# An antibody against an acidic face of a Sphingomonas YbjN domain

A lone tryptophan, set in a strand, marked a site otherwise rich in aspartate and glutamate. It belonged to a YbjN domain-containing protein from Sphingomonas parva, and the sequence used may represent one domain of that protein. The binder was an antibody Fv, with its heavy (HC) and light (LC) chains each numbered sequentially. All structures and binding outcomes were computed, and none was measured.

Target sequence: MIFATALFAWLTLAGTPDAREEAIRSTQGDVEGYAYDTNVGLRRNGVTWGIVDAVGAGRCRTKFLLEEDHAVTVDWSAVTGVRGVKYEVELLARKPADTVAFELDLEDQARNFGEVFAYLVDACRG

Starting Fv: VH: QVQLQQSGTELKKPGASVKISCKATGYVKTEHFMEWIKQRPGHGLEWIGEIYTSDGKTNYNENFKGKATFTANTSSNTVYMQLSSLTSEDSAVYYCARKGPNHALGYWGQGTLVTVSA VL: DIVMTQSQKFMSTSVGDRVSVTCKASQNIDNYLAWYQEKPGQSPKTLIYSASNRYSGVPDRFTGSASGTDFTLTITNVQSEDLAEYFCQQSYDYPWTFGGGTKLEIK

Modelled complex:
Amino acid sequence: MIFATALFAWLTLAGTPDAREEAIRSTQGDVEGYAYDTNVGLRRNGVTWGIVDAVGAGRCRTKFLLEEDHAVTVDWSAVTGVRGVKYEVELLARKPADTVAFELDLEDQARNFGEVFAYLVDACRG
Amino acid sequence: QVQLQQSGTELKKPGASVKISCKATGYVKTEHFMEWIKQRPGHGLEWIGEIYTSDGKTNYNENFKGKATFTANTSSNTVYMQLSSLTSEDSAVYYCARKGPNHALGYWGQGTLVTVSA
Amino acid sequence: DIVMTQSQKFMSTSVGDRVSVTCKASQNIDNYLAWYQEKPGQSPKTLIYSASNRYSGVPDRFTGSASGTDFTLTITNVQSEDLAEYFCQQSYDYPWTFGGGTKLEIK
């Protein structure tokens, strides 16, 4: 089995602290919009739920609202890697129970989500 | 939850055409694939094709090119499949389904029975 | 086209038993395999996708597994309401294709 693994590296923007924080807020907003508009699933512990919506849950935290009133909160600062394969984006974590995957209809959507997620992970490290 | 409601049973003569609707209600995304599946007794399930609701792009199974045509009305969250030049081989139950994770079929409509007889 | 083969057309079991429905792909499809349940008089329902991931609302007595190109749907503690036809489907490459189905009968 050959995985096409891509860790999307963002150029670090050496802006002012206010510019970096604004970029984080803006990018979290993009994630929320993508999650609301796009047919996307969230898989955790072998079970996938359709994503209904996403909302901010503080700096570098996004709460994904799922079908049947389930929810998963991602702390972008705790993500150890972002891996894209075909239609999926995995958020790697030190604890297996915190590992999640996002499942998209199109490969381009998975790449776009992966790039946005990789930016947040990098920007939220600190 | 999403619910898919299909149009009712159709009785047609050979050579006619039929247009089946599939309306999505409930929690509805603006960008997703709607899939079409054919089921004949003794022949299992066949994937007919799919339409992406935001831009109307389609993918057809080669076996159904020229037979099936998909359209979408985004303002009413409805997709349509037209079957042309009907023959007895087109007698089947037709399902719409919303694509789910990893291109699996997610939510299914209730099915539309099409019967073609002289 | 990728051919999906369900070699057993009919299976019979009893309430409380464990049963396995099998499906074989004609080539490597990674984990792009789904299982559907069609009860009499009802439309199909999605049970499993990505070979082993349960769709929301599916009881945990349904499990999917894979070994190479051989895929298995296992039902433990079979219930009378599991009377259905079970189909596999690959989503690795167009066109999407289905297995021929396995009808499960409950004694």
């Amino acid at each position: 089995m050959i995985f096409a693994t891509a860790l999307f590296a963002w150029l670090t923007l050496a802006g002012t602290p206010d510019a970096r924080e604004e970029a984080i807020r803006s990018t979290q907003g993009d994630v929320e919009g993508y999650a609301y508009d796009t047919n996307v699933g969230l898989r955790r512990n072998g079970v996938t739920w359709g994503i209904v919506d996403a909302v901010g849950a503080g700096r570098c935290r996004t709460k994904f609202l799922l079908e049947e009133d389930h929810a998963v909160t991602v702390d972008w600062s705790a993500v150890t890697g972002v891996r894209g394969v075909k239609y999926e984006v995995e958020l790697l974590a030190r604890k297996p129970a915190d590992t999640v995957a996002f499942e998209l209809d199109l490969e381009d959507q998975a790449r776009n989500f992966g790039e946005v997620f990789a930016y947040l992970v990098d920007a939220c490290r600190g | 939850q999403v619910q898919l409601q299909q149009s009712g049973t159709e009785l047609k003569k050979p050579g006619a055409s039929v247009k089946i609707s599939c309306k999505a209600t409930g929690y509805v995304k603006t960008e997703h694939f709607m899939e079409w599946i054919k089921q004949r007794p003794g022949h299992g399930l066949e994937w007919i094709g799919e339409i992406y609701t935001s831009d109307g792009k389609t993918n057809y199974n080669e076996n159904f090119k020229g037979k099936a045509t998909f359209t979408a009305n985004t303002s009413s969250n409805t997709v349509y499949m037209q079957l042309s030049s009907l023959t007895s081989e087109d007698s089947a139950v037709y399902y719409c389904a919303r694509k789910g994770p990893n291109h699996a079929l997610g939510y299914w409509g209730q099915g539309t029975l099409v019967t073609v007889s002289a | 086209d990728i051919v999906m083969t369900q070699s057993q057309k009919f299976m019979s079991t009893s309430v409380g038993d464990r049963v396995s429905v099998t499906c074989k792909a004609s080539q490597n499809i990674d984990n792009y395999l789904a299982w559907y349940q069609e009860k009499p008089g009802q439309s199909p329902k999605t049970l499993i996708y990505s070979a082993s991931n349960r769709y929301s609302g599916v009881p945990d007595r349904f499990t999917g597994s894979a070994s190479g190109t051989d895929f298995t749907l296992t039902i433990t503690n079979v219930q009378s309401e599991d009377l259905a036809e079970y189909f596999c489907q690959q989503s690795y490459d167009y066109p999407w294709t289905f297995g021929g189905g396995t009808k499960l009968e409950i004694k």

Each mutant was compared with the parent, meaning the best design up to that point. The starting Fv could not be placed on the target with confidence.

## CDR-H1 and CDR-L2

HC Glu31Asp came out behind in the prediction. The mutation kept the negative charge at this CDR-H1 position but shortened the side chain by one methylene. Neither parent nor mutant had a reliable pose, so no contact could account for the difference, and glutamate was retained.

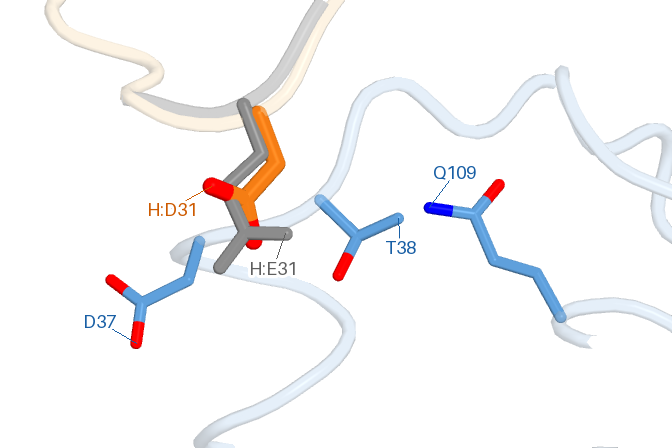
HC Glu31Asp, with the old side chain in gray, the new one in orange and target residues Asp37, Thr38 and Gln109 in blue. Here and below, any dashes link polar atoms that lie close in one sampled model; the description keeps to bonds found in a majority of the models.

With LC Ala51Val, in CDR-L2, the modelled interface improved, and this mutant became the parent. It had a pose from which contacts could be read, although the valine itself made no consistent contact with the target. The larger, branched side chain may have helped indirectly by settling the loop.

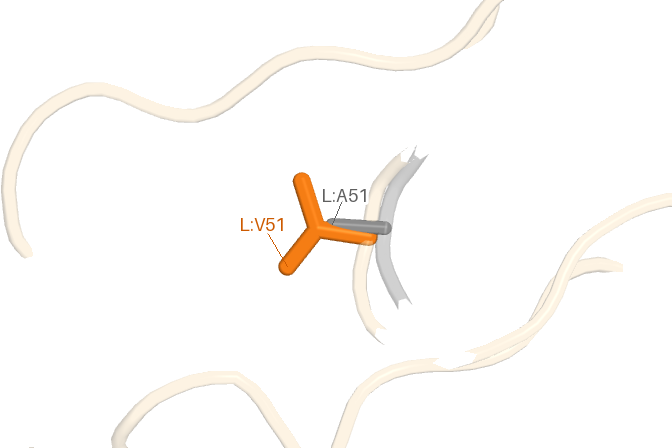
LC Ala51Val, with no target residue near enough to be drawn.

## Ring side chains of the heavy-chain loops

HC Tyr107Lys was predicted to weaken binding. In the parent, this CDR-H3 tyrosine lay against target Glu67 and formed a hydrogen bond with it. Lysine offered a complementary charge, yet the mutant lost its well-defined pose. A flexible amine was apparently a poor substitute for a rigid ring that supplied both surface and a positioned hydroxyl.

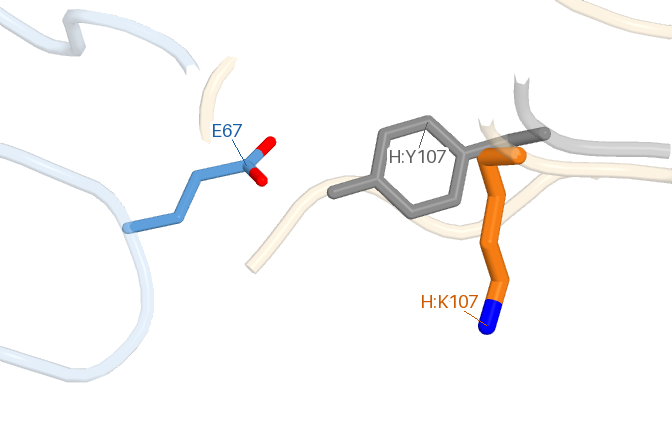
HC Tyr107Lys beside target Glu67.

Predicted binding was sharply reduced by HC His32Lys. The CDR-H1 histidine had rested against Asn39 in a target loop, whereas the lysine mutant could not be placed reliably. The compact, flat imidazole probably fitted there in a way that a long cationic chain could not, despite the acidity of the wider site. Histidine stayed.

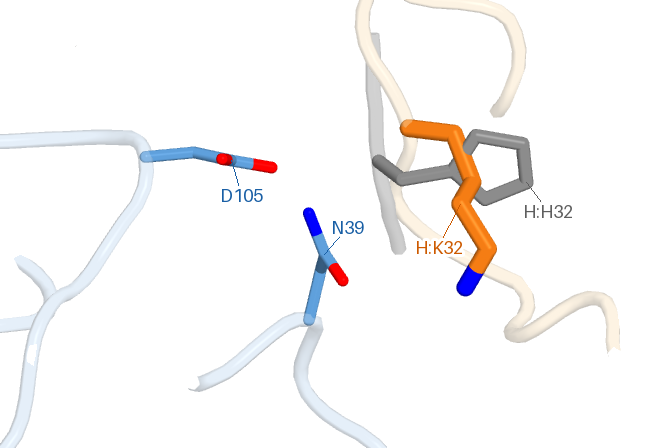
HC His32Lys with target Asn39 and Asp105.

## Polar contacts of CDR-L2 and CDR-H1

LC Asn53Asp left predicted binding essentially unchanged. The CDR-L2 asparagine had leaned on target Arg43. Aspartate kept that contact and added a salt bridge, but it also brought a negative charge close to target Glu103. Elsewhere, HC Glu31 gained contact with target Thr38, while LC Arg54 lost a backbone hydrogen bond to target Thr48. Gains and costs plausibly cancelled, and the mutation was not kept.

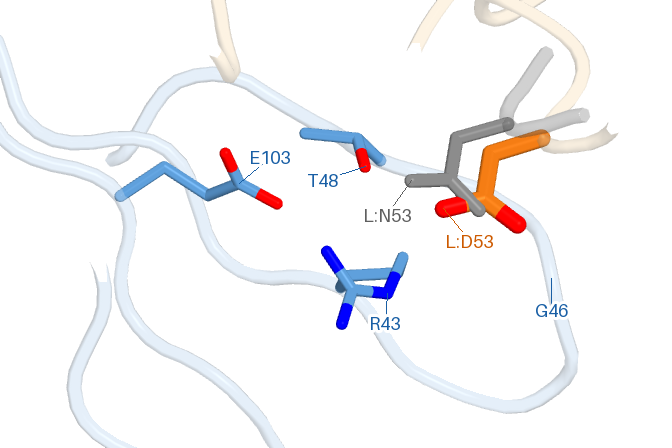
LC Asn53Asp among target Arg43, Gly46, Thr48 and Glu103.

The modelled interface deteriorated severely with HC Glu31Asn. In the parent, Glu31 formed backbone-to-backbone hydrogen bonds with target Asp37 and Asn39, and the mutant had no dependable pose. Asparagine could in principle make the same main-chain bonds, so they did not explain the loss. Since aspartate had also fallen behind, albeit in an earlier parent, the length of glutamate may have mattered, and perhaps its charge as well.

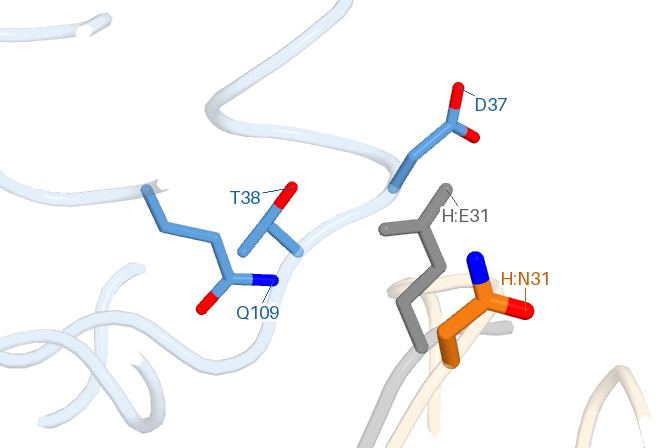
HC Glu31Asn, with the mutant laid onto the parent's pose near target Asp37, Thr38 and Gln109.

HC Tyr27Val came out about level with the parent in the prediction. This CDR-H1 tyrosine had touched target Val52 and Glu67 and hydrogen-bonded to the latter. Valine kept only the hydrophobic contact with Val52, which suggested that the link to Glu67 was dispensable here, in contrast to the result at HC Tyr107. The parent kept its tyrosine.

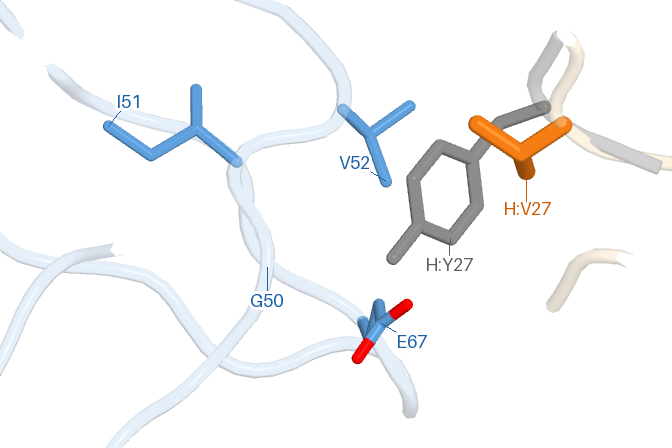
HC Tyr27Val with target Gly50, Ile51, Val52 and Glu67.

## The light-chain framework

Predicted binding was much the same after LC Tyr49Ile, which was not carried forward. The framework tyrosine had lain against target Thr48 and Glu103 and hydrogen-bonded to both, while isoleucine retained only nonpolar contact with Thr48. HC Tyr52 also lost contact with target Leu106, and HC His103 lost a hydrogen bond to target Tyr87. That these losses cost so little suggested that covering Thr48 was the main role of this position.

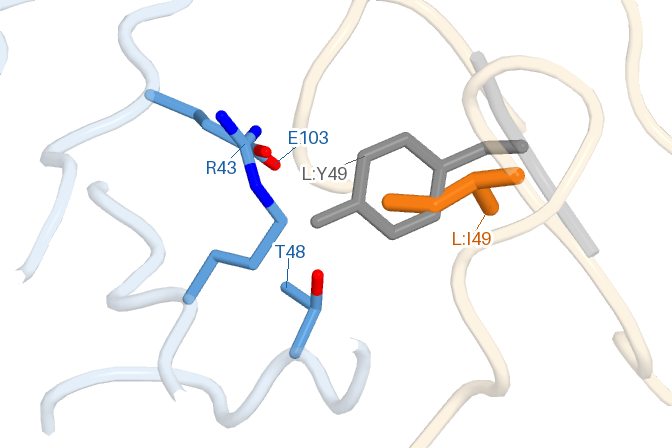
LC Tyr49Ile near target Arg43, Thr48 and Glu103.

LC Tyr49Arg, at the same position, came out behind in the prediction. The tyrosine's contacts with target Thr48 and Glu103 gave way to an uncertain pose. Arginine might have paired with Glu103, but target Arg43 was also nearby. Taken with the isoleucine mutant, this pointed to a preference for an uncharged side chain with hydrophobic bulk.

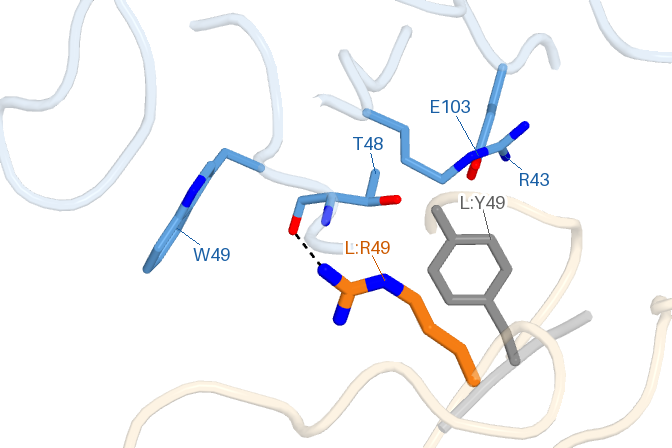
LC Tyr49Arg with target Arg43, Thr48, Trp49 and Glu103.

## The CDR-H3 loop

HC Asn102Gly was predicted to strengthen binding and gave a new parent, which also carried LC Val51. Asparagine had only grazed target Tyr87 and Glu88, whereas glycine hydrogen-bonded through its backbone to target Glu103. Removing the side chain probably let the main chain approach or turn toward the carboxylate.

The neighboring contacts shifted too. HC His103 now lay against target Glu103, which HC Pro101 no longer touched. HC Glu31 settled against target Asp37 and Thr38, while HC Thr30 lost a hydrogen bond to the Asp37 backbone and HC Tyr52 left target Leu106.

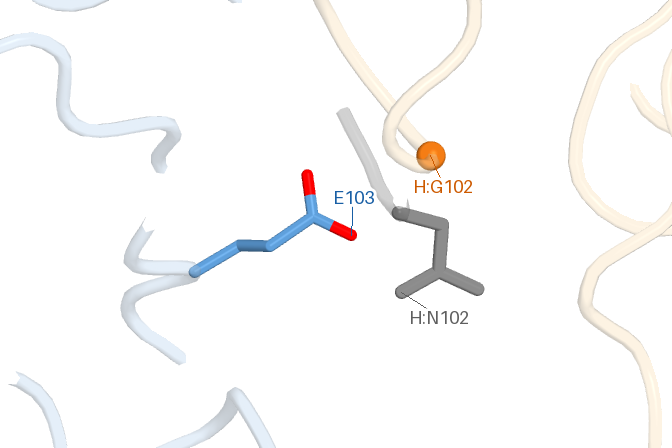
HC Asn102Gly beside target Glu103, with the previous binder laid onto the new pose.

HC His103Asn fell far behind in the prediction. The histidine had been nestled against target Tyr87, Glu103 and Asp105, with a hydrogen bond to the backbone of Leu104. The mutant could not be positioned with confidence. Asparagine can mimic some of histidine's hydrogen bonding, so the missing ingredient was probably the ring, with its greater reach and its surface for meeting both aromatic and acidic neighbors.

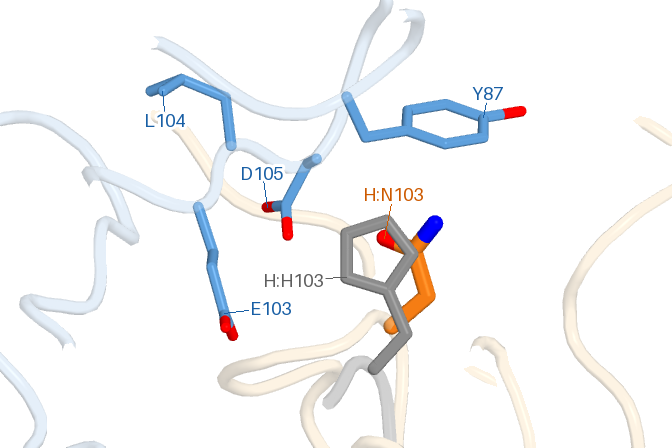
HC His103Asn among target Tyr87, Glu103, Leu104 and Asp105.

HC Pro101Glu was predicted to weaken binding greatly. Proline had sat against target Thr48 and Trp49, the site's tryptophan, and no reliable pose survived its replacement. Glutamate removed a backbone constraint, exchanged a nonpolar ring for a charge, and put that charge in the neighborhood of target Glu67 and Glu103. Any of these could have contributed, and one mutant could not separate them.

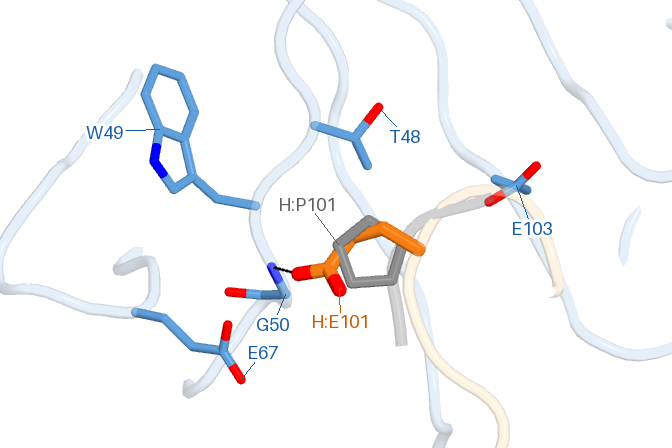
HC Pro101Glu with target Thr48, Trp49, Gly50, Glu67 and Glu103.

With HC Gly102Ser, predicted binding was reduced, so glycine remained. The backbone hydrogen bond to target Glu103 gave way to a glancing contact. HC His103 lost touch with target Glu103, and HC Glu31 no longer lay against target Asp37 and Thr38, although HC Thr30 regained its bond to the Asp37 backbone. Much of this reversed the changes seen with glycine. As both serine and asparagine trailed glycine, even a small side chain seemed to hinder the favored loop shape.

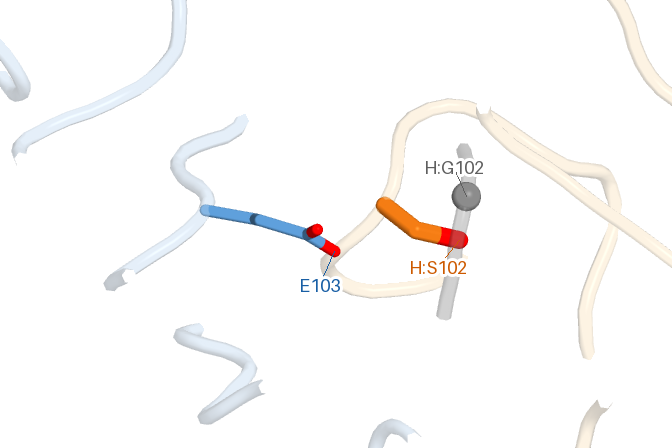
HC Gly102Ser beside target Glu103.

The modelled interface improved markedly with HC Leu105Phe, and the mutation was kept. Neither leucine nor phenylalanine held a lasting contact with the target, and the changes appeared elsewhere. HC His103 moved its hydrogen bond from the backbone of target Leu104 to that of Asp105 and gave up contact with Glu103. LC Asn53 gained a hydrogen bond to the backbone of target Gly46, and LC Asp93 formed a salt bridge with target Lys86. The larger ring may have braced CDR-H3 or adjusted the fit between the two antibody chains.

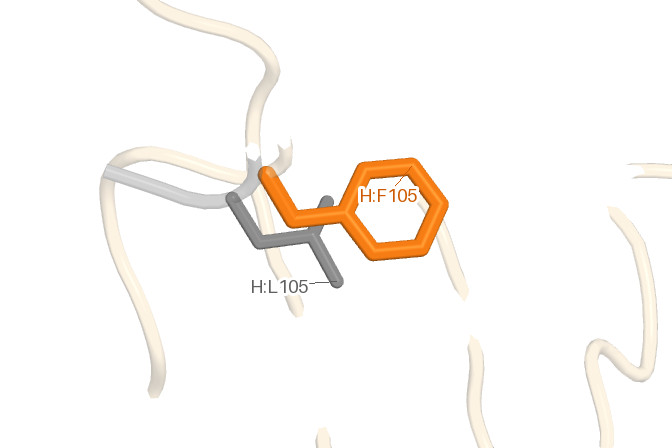
HC Leu105Phe, with no target residue close enough to be drawn.

## The assembled interface

The best design overall was LC Ala51Val + HC Asn102Gly + HC Leu105Phe. It came out far ahead of the starting Fv in the prediction, and its interface was modelled with confidence.

Final Fv: VH: QVQLQQSGTELKKPGASVKISCKATGYVKTEHFMEWIKQRPGHGLEWIGEIYTSDGKTNYNENFKGKATFTANTSSNTVYMQLSSLTSEDSAVYYCARKGPGHAFGYWGQGTLVTVSA VL: DIVMTQSQKFMSTSVGDRVSVTCKASQNIDNYLAWYQEKPGQSPKTLIYSVSNRYSGVPDRFTGSASGTDFTLTITNVQSEDLAEYFCQQSYDYPWTFGGGTKLEIK

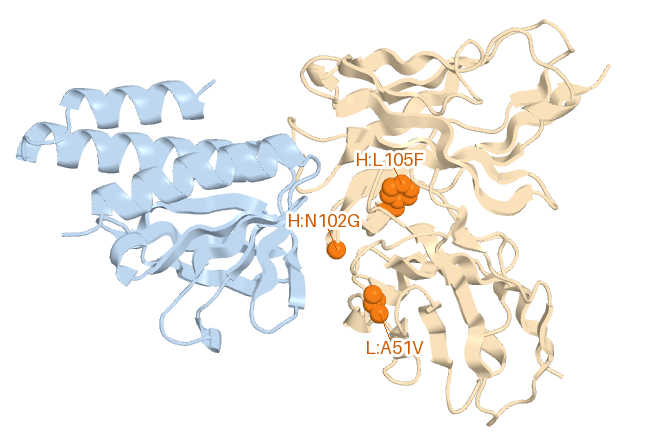
The whole final complex, with the target in pale blue, the binder in pale orange and the side chains that differ from the start as orange spheres.

## What the target asks of a binder

The predictions favored a binder that engaged the target's main chain. In CDR-H1, HC Thr30 and Glu31 paired backbone to backbone with the target's Asp37–Asn39 segment. HC Lys29, which was never varied, hydrogen-bonded to the backbone of target Ala35, Tyr36, Thr38, Ile51 and Val52. Glutamate was preferred at HC 31 over its shorter relatives, and histidine over lysine at HC 32, against target Asn39.

In CDR-H3, the favored residues were proline at HC 101 over target Thr48, glycine at HC 102 to offer its backbone to target Glu103, histidine at HC 103 against target Tyr87 and Asp105, and tyrosine at HC 107 against target Glu67. Away from direct contact, larger hydrophobic residues were favored at LC 51 (valine) and HC 105 (phenylalanine), probably as support for the loops. HC 27 tolerated valine, LC 49 isoleucine and LC 53 aspartate.

The predictions argued against adding a side chain at HC 102 and against trading the contacting rings at HC 32, 101, 103 and 107 for flexible or smaller polar groups. Acidic as the site was, lysine or arginine in place of a contacting ring lowered predicted binding wherever it was tried, which suggested that fit counted for more than opposite charge alone.